# Designing a nanobody against dihydroneopterin aldolase

The target is 7,8-dihydroneopterin aldolase from a Flavobacteriales bacterium.

Target sequence: MTIVVTSSGAERKFYVMSTICLNNMEVYAYHGVFEVEQKVGQWYTVNLEIDVDFSEAAINDDLKGTIDYSKLNEIIRKEMTVKSRLIEHVAHRIANCVLETFPNIEGGTLSIAKKNPPVQGEMESVEVVIEL

Starting nanobody, numbered sequentially along the chain: QVQLVESGGGSVQAGGSLRLSCAASGSISDYNYMAWFRQAPGKGREGVAVIDSSGNSYDAVKGRFTISQDNAKNTLYLQMNSLKPEDTAMYYCAALKSTRDSYGYSDLDDWDYWGQGTQVTVSS

All structures and outcomes here come from computation, not experiment.

## CDR3 and CDR1

Round 1 tests Arg100Tyr/Asp101Leu in the binder's CDR3. Arg100 grazes target Lys39, and Asp101 forms a salt bridge with target Lys83. Is the variant predicted to bind more tightly than the baseline, the best design so far?

Result: No, less tightly. No reliable pose emerges. Leucine cannot pair with lysine's charge, which may contribute.

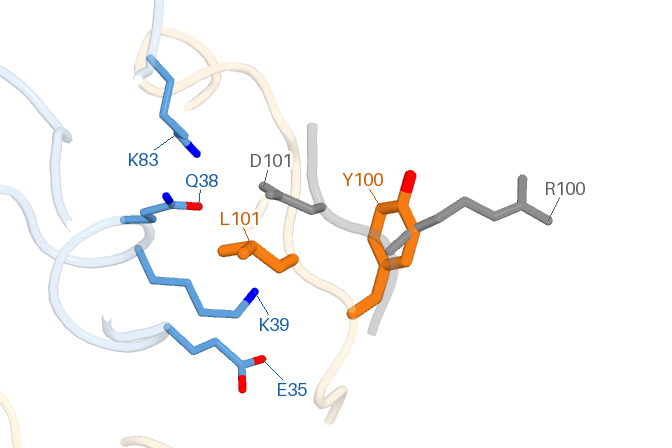
Arg100Tyr/Asp101Leu near target Lys39 and Lys83, with old side chains gray, new ones orange and target residues blue. Each close-up shows one of several predicted models, with close polar atoms joined by dashes; the discussion ignores those that don't recur across predictions.

Round 2 tries Tyr33Thr/Thr99Ser. In CDR1, Tyr33 hydrogen-bonds to target Glu35 and packs against Val36 and Lys39; Thr99 has no steady contact. How should the prediction rank against the baseline?

Result: Below it. The variant has no dependable pose. Threonine may be too short to cover this target helix.

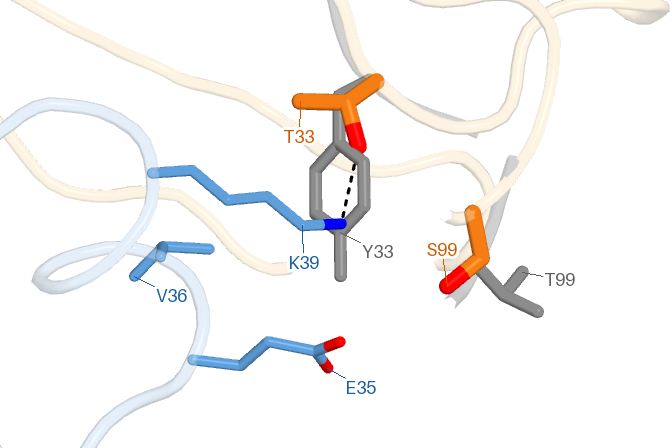
Tyr33Thr/Thr99Ser with target Glu35, Val36 and Lys39.

Round 3 makes Tyr105Phe/Asp107Asn in CDR3. Tyr105 brushes target Thr81 and Lys83, and Asp107 brushes target Tyr30. Is the prediction stronger binding, weaker binding or no change?

Result: Weaker binding. The pose becomes uncertain, which such faint original contacts do not explain.

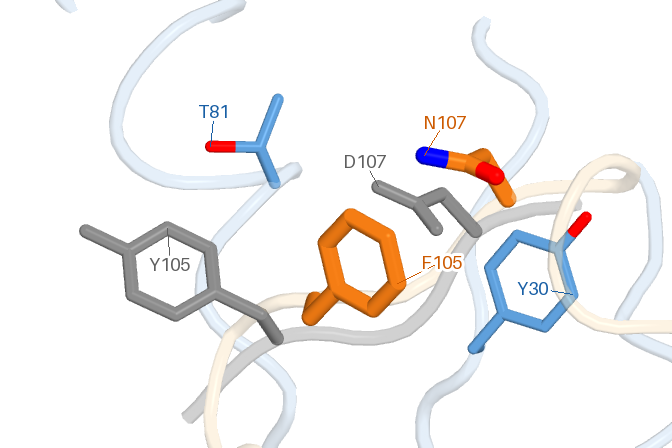
Tyr105Phe/Asp107Asn with target Tyr30 and Thr81.

Round 4 brings Tyr103Ser/Asp107Pro. Tyr103 has no lasting contact, and Asp107 only skims target Tyr30. Does the pair raise, lower or preserve predicted binding?

Result: Raises it, and this becomes the baseline. Pro107 packs against Tyr30, while Ser103 makes no steady contact. Binder Lys62 loses its hydrogen bond to the backbone of target Pro117. Proline sits well against aromatic rings and may steady the loop, though either mutation could be responsible.

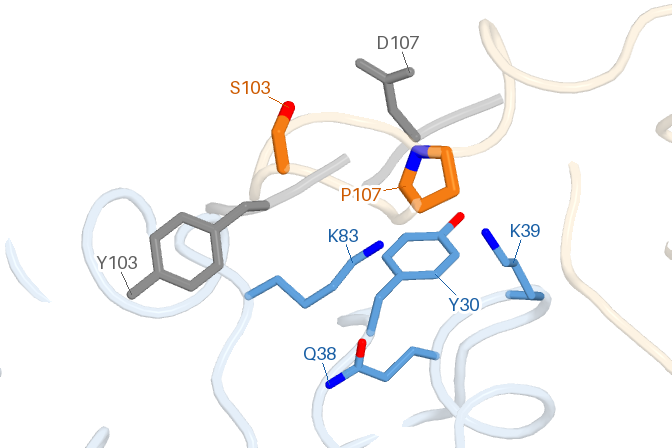
Tyr103Ser/Asp107Pro with target Tyr30, Lys39 and Lys83.

## Around the target's Val36–Val40 helix and Lys83

Round 5 tests Val50Lys/Leu96Phe. Val50, in CDR2, rests on target Val36 and Val40; Leu96, in CDR3, rests on target Lys39. Is predicted binding worse than the baseline's?

Result: Yes, far worse. No convincing pose is found. A long, charged lysine probably suits the two valines poorly, and phenylalanine may add crowding.

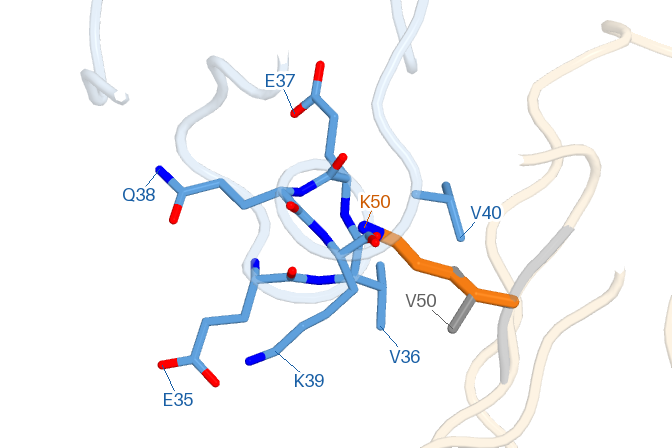
Val50Lys, laid onto the earlier design's pose, with target Val36, Lys39 and Val40.

Round 6 considers Ala35Gly/Gly104Val. Binder Ala35 lightly touches target Val40, and Gly104 grazes the target from Thr81 to Lys83. Is the pair worth making?

Result: Probably not; binding is predicted to fall. Val104 packs against target Val82 and binder Val50 reaches target Lys39, but Gly35 makes no steady contact and framework Phe37 loses target Val40. Poorer coverage of Val40 may outweigh the additions.

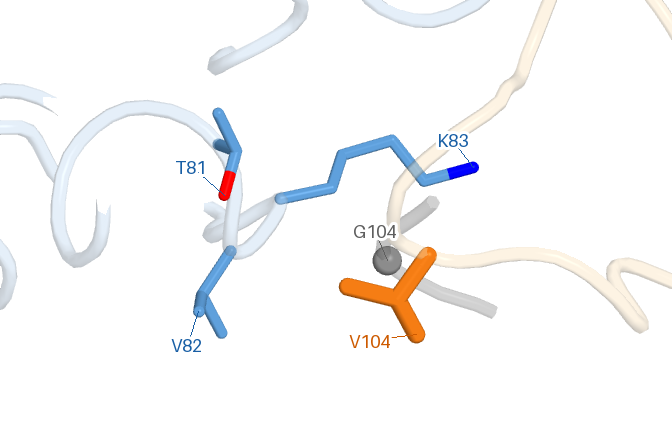
Gly104Val with target Thr81, Val82 and Lys83.

Round 7 combines Tyr33His/Ala35Met/Pro107Met. Tyr33 engages target Glu35, Val36 and Lys39, Ala35 brushes target Val40, and Pro107 lies against target Tyr30. Is the variant expected to bind more tightly?

Result: No, far less tightly. No trustworthy pose remains. Methionine might crowd position 35 or loosen the loop at 107, but the three effects cannot be separated.

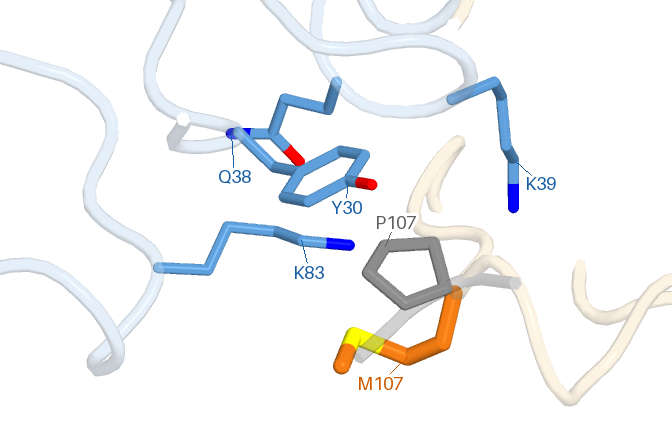
Pro107Met, laid onto the earlier design's pose, with target Tyr30 and Lys39.

Round 8 tries Gly104Ser/Tyr105Thr. Gly104 skims target Thr81, Val82 and Lys83, while Tyr105 skims Thr81 alone. Where should its predicted binding rank against the baseline?

Result: Above it, so both mutations carry forward. Ser104 only grazes Thr81 and Lys83, and Thr105 has no steady contact. Elsewhere, binder Asp110 gains a salt bridge to target Lys39, Tyr33 shifts its packing from Lys39 to target Glu35, and Tyr58 loses target Glu37 and Val40. The benefit may be indirect, with CDR3 settling so that Asp110 meets the lysine.

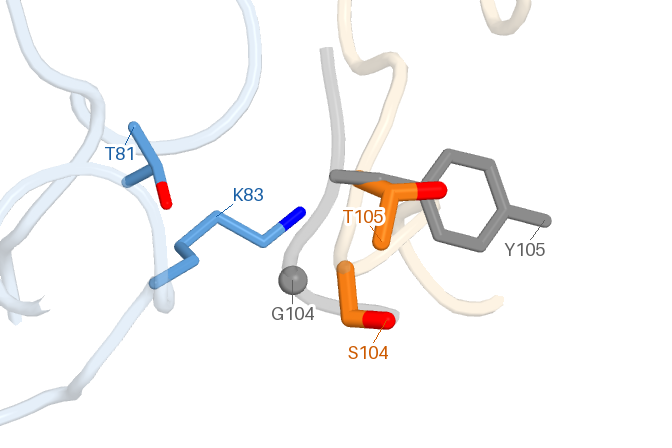
Gly104Ser/Tyr105Thr with target Thr81 and Lys83.

Round 9 makes Tyr33Leu/Val50Leu. Tyr33 packs against and hydrogen-bonds to target Glu35; Val50 sits on target Val36 and Val40. Would you predict a stronger binder, a weaker one or no change?

Result: A weaker one. Leu33 packs against Glu35 and target Lys39 but cannot make the hydrogen bond. Leu50 touches the same two valines, so its extra bulk may be crowding them without reaching anything new.

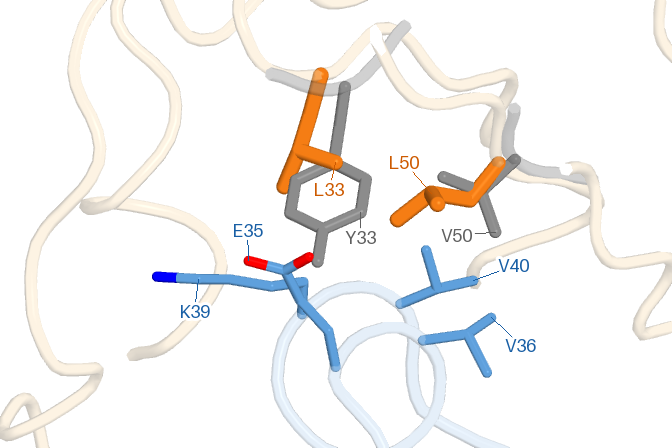
Tyr33Leu/Val50Leu with target Glu35, Val36, Lys39 and Val40.

## CDR2 and CDR3

Round 10 tests Asn56Phe/Arg100Leu. Asn56, in CDR2, has no steady contact, while Arg100 now hydrogen-bonds through its backbone to target Lys39. Is predicted binding raised, lowered or preserved?

Result: Preserved, and the baseline stays. Phe56 packs against target Val36, and Leu100 just grazes Lys39. Binder Gly47 gains a backbone hydrogen bond with target Val40, but Asp110 loses its salt bridge. Gains and losses may roughly cancel.

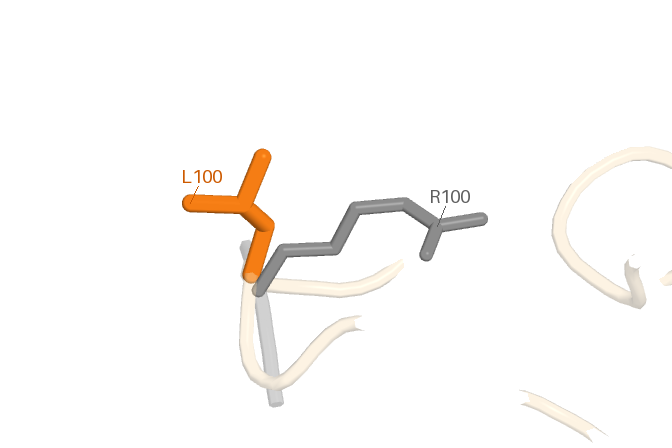
Arg100Leu, with no target residue close enough to be drawn.

Round 11 combines Ser103Glu/Pro107Asp/Asp110Glu. Ser103's backbone hydrogen-bonds to target Lys83, Pro107 rests on target Tyr30, and Asp110 packs and pairs with target Lys39. Is the variant predicted to be worse?

Result: Yes, far worse. Glu110 keeps the salt bridge, but Glu103 and Asp107 make no steady contacts, and binder Arg100 and Trp111 lose their hydrogen bonds to Lys39. The added negative charge and missing proline may unsettle CDR3. Nearby lysines do not guarantee an acidic residue a partner.

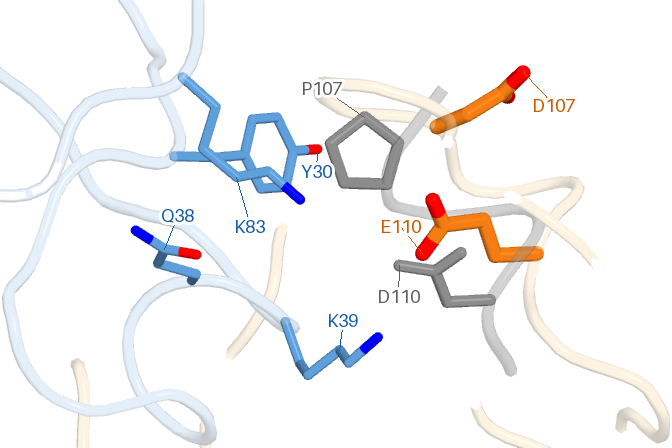
Pro107Asp/Asp110Glu with target Tyr30, Lys39 and Lys83.

Round 12 considers Tyr58Trp/Arg100Leu. Tyr58, in CDR2, now only brushes target Pro118, and Arg100 has its backbone hydrogen bond to target Lys39. Are these worth making?

Result: Probably, yes. A gain is predicted, and both join the baseline. Trp58 packs against target Val36, Glu37, Val40, Gln42, Asn116 and Pro118, and hydrogen-bonds to the Asn116 backbone. Leu100 merely skims Lys39. Binder Trp111 gains packing on Val40, and Asp59 replaces Ala60 in bonding to Asn116. The broad indole, spanning the target's helix and loop, is the likelier cause, although it is not tested alone.

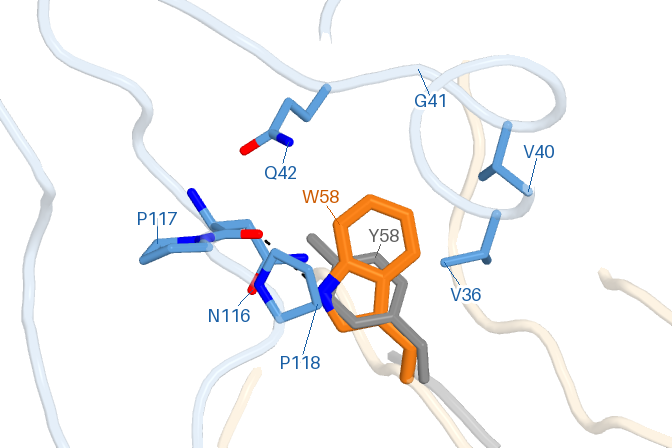
Tyr58Trp with target Val36, Val40, Gln42, Asn116 and Pro118.

Round 13 tries Ser54Gly/Ser106Pro, in CDR2 and CDR3 respectively. Neither serine touches the target steadily. Is tighter binding predicted?

Result: No, far weaker binding. The pose is no longer reliable, and lost side-chain contacts cannot explain it. Glycine frees a backbone and proline restricts one, so this combination may reshape the loops.

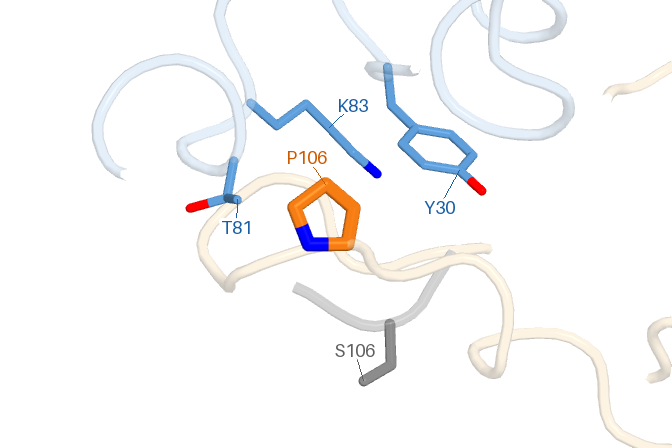
Ser106Pro with target Tyr30, Thr81 and Lys83.

Round 14 pairs Ser98Ala/Ser106Pro, both in CDR3. Neither original residue has a lasting target contact. How should the prediction rank against the baseline?

Result: Far below it, without a credible pose. The proline shared with round 13 may suit this particular baseline poorly, though it never appears alone.

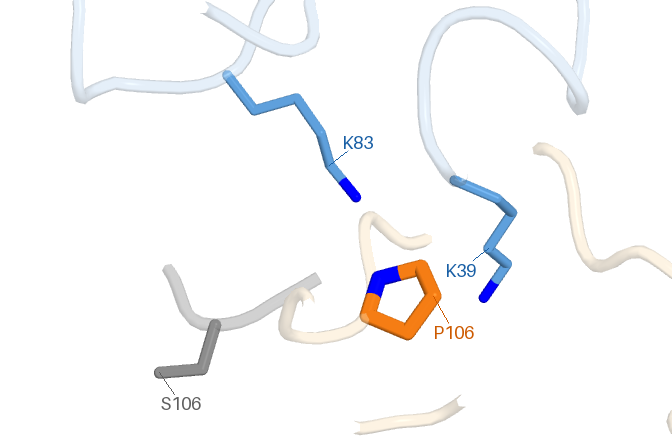
Ser106Pro, laid onto the earlier design's pose, with target Lys39 and Lys83.

## The binder's contacts with target Glu35, Val36 and Tyr30

Round 15 tests Tyr33Gly/Leu108Arg. Tyr33 packs against and hydrogen-bonds to target Glu35, while CDR3's Leu108 grazes target Tyr30. Does the prediction belong under stronger, weaker or unchanged?

Result: Much weaker. No pose can be trusted. Glycine leaves no side chain facing the target helix, and arginine brings positive charge to a lysine-bearing surface; either could hurt.

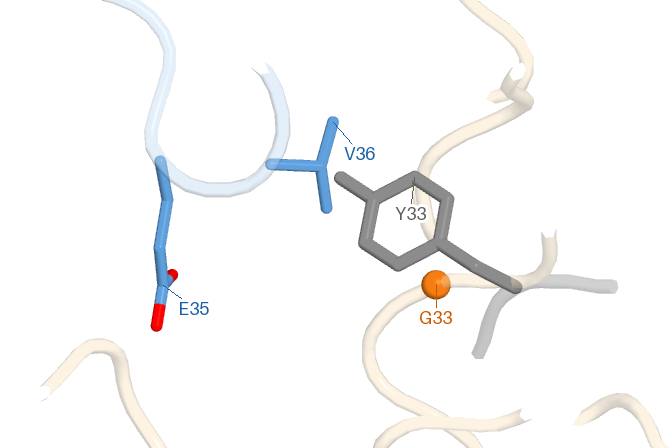
Tyr33Gly with target Glu35 and Val36.

Round 16 combines Tyr33Leu/Val50Ala/Ser98Ala. Tyr33 engages target Glu35, Val50 lies on target Val36 and Val40, and Ser98 has no steady contact. Does this raise, lower or preserve predicted binding?

Result: Raises it, and all three carry forward. Leu33 lightly touches Glu35, Val36, Lys39 and Val40 on the target; Ala50 brushes the two valines, and Ala98 makes no steady contact. Binder Trp58 loses target Gln42, and Asp59 loses its bond to target Asn116. The contacts do not explain the gain. Since Leu33 fares worse alongside Leu50 in round 9, a smaller residue at 50 may let the helix seat better, although the baselines differ.

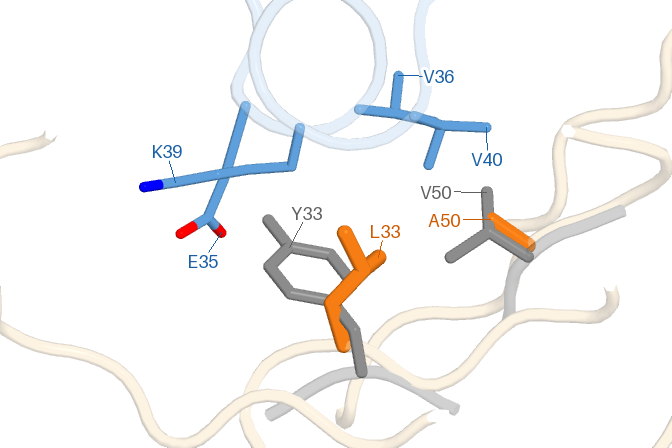
Tyr33Leu/Val50Ala with target Glu35, Val36, Lys39 and Val40.

Round 17 makes Leu33Phe/Ser102Ala/Pro107Ala. Leu33 skims the target helix, Ser102 brushes target Lys39, and Pro107 packs against target Tyr30. Is the variant expected to bind worse?

Result: Yes, worse. Phe33 packs against target Glu35 and Val36, Ala107 against Tyr30 and Lys39, and Ala102 against nothing steadily. Binder Asp59 regains its bond to target Asn116, but Trp58 loses target Val40 and both its contacts with Asn116. The new packing may come at the price of displacing the tryptophan.

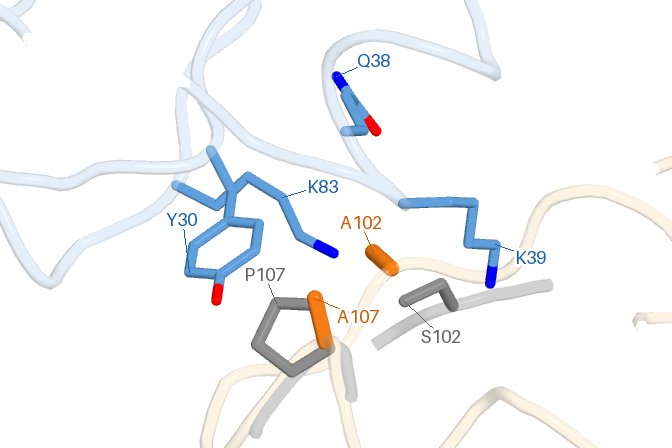
Ser102Ala/Pro107Ala with target Tyr30, Lys39 and Lys83.

Round 18 considers Asn56Phe/Ser106Pro. Neither Asn56 nor Ser106 holds a steady target contact. Is the pair worth adding?

Result: Not for binding; no real change is expected, and the baseline stays. Phe56 packs against target Pro118, binder Lys62 gains a hydrogen bond to target Asn116, and Pro106 has no steady contact. Pro106 is tolerated here, unlike in rounds 13 and 14, so its effect probably depends on the accompanying residues.

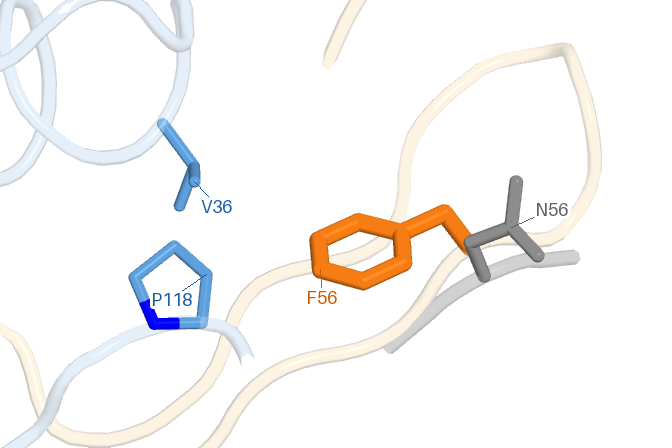
Asn56Phe with target Val36 and Pro118.

## The whole interface

The best design comes from round 16 and carries Tyr33Leu/Val50Ala/Tyr58Trp/Ser98Ala/Arg100Leu/Tyr103Ser/Gly104Ser/Tyr105Thr/Asp107Pro. It is predicted to bind far better than the starting nanobody, with a confidently modelled interface.

Final sequence: QVQLVESGGGSVQAGGSLRLSCAASGSISDYNLMAWFRQAPGKGREGVAAIDSSGNSWDAVKGRFTISQDNAKNTLYLQMNSLKPEDTAMYYCAALKATLDSSSTSPLDDWDYWGQGTQVTVSS

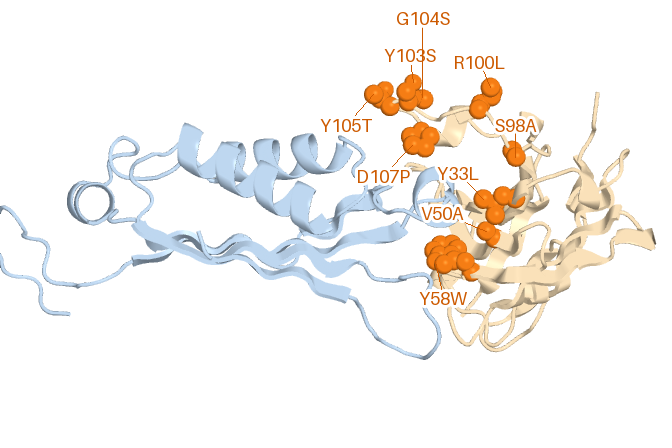
The final complex, with the target pale blue, the binder pale orange and side chains that differ from the start as orange spheres.

The predictions favor nonpolar coverage of the target's Val36–Val40 helix. Binder Trp58 spans Val36 and Val40 and reaches target Asn116 and Pro118, while Phe37 and Trp111 also cover Val40. Target Lys39 is met by packing from Leu96 and Trp111 and an acidic partner in Asp110. Pro107 rests on target Tyr30. Polar contacts complete the site: binder Asn32 hydrogen-bonds to target Glu35, Glu46 packs against target Tyr28 and bonds to Trp43, and the Gly47 backbone bonds to Tyr28.

Beside these anchors, the predictions favor modest side chains: leucine at binder position 33 together with alanine at 50, and small polar residues at 103 to 105. They disfavor variants with a larger or charged residue at 50, glycine or threonine at 33, a replacement for Pro107, or extra acidic residues in CDR3, and they suggest caution with proline at 106. Because the mutations come in groups, these preferences are inferences best applied in combination.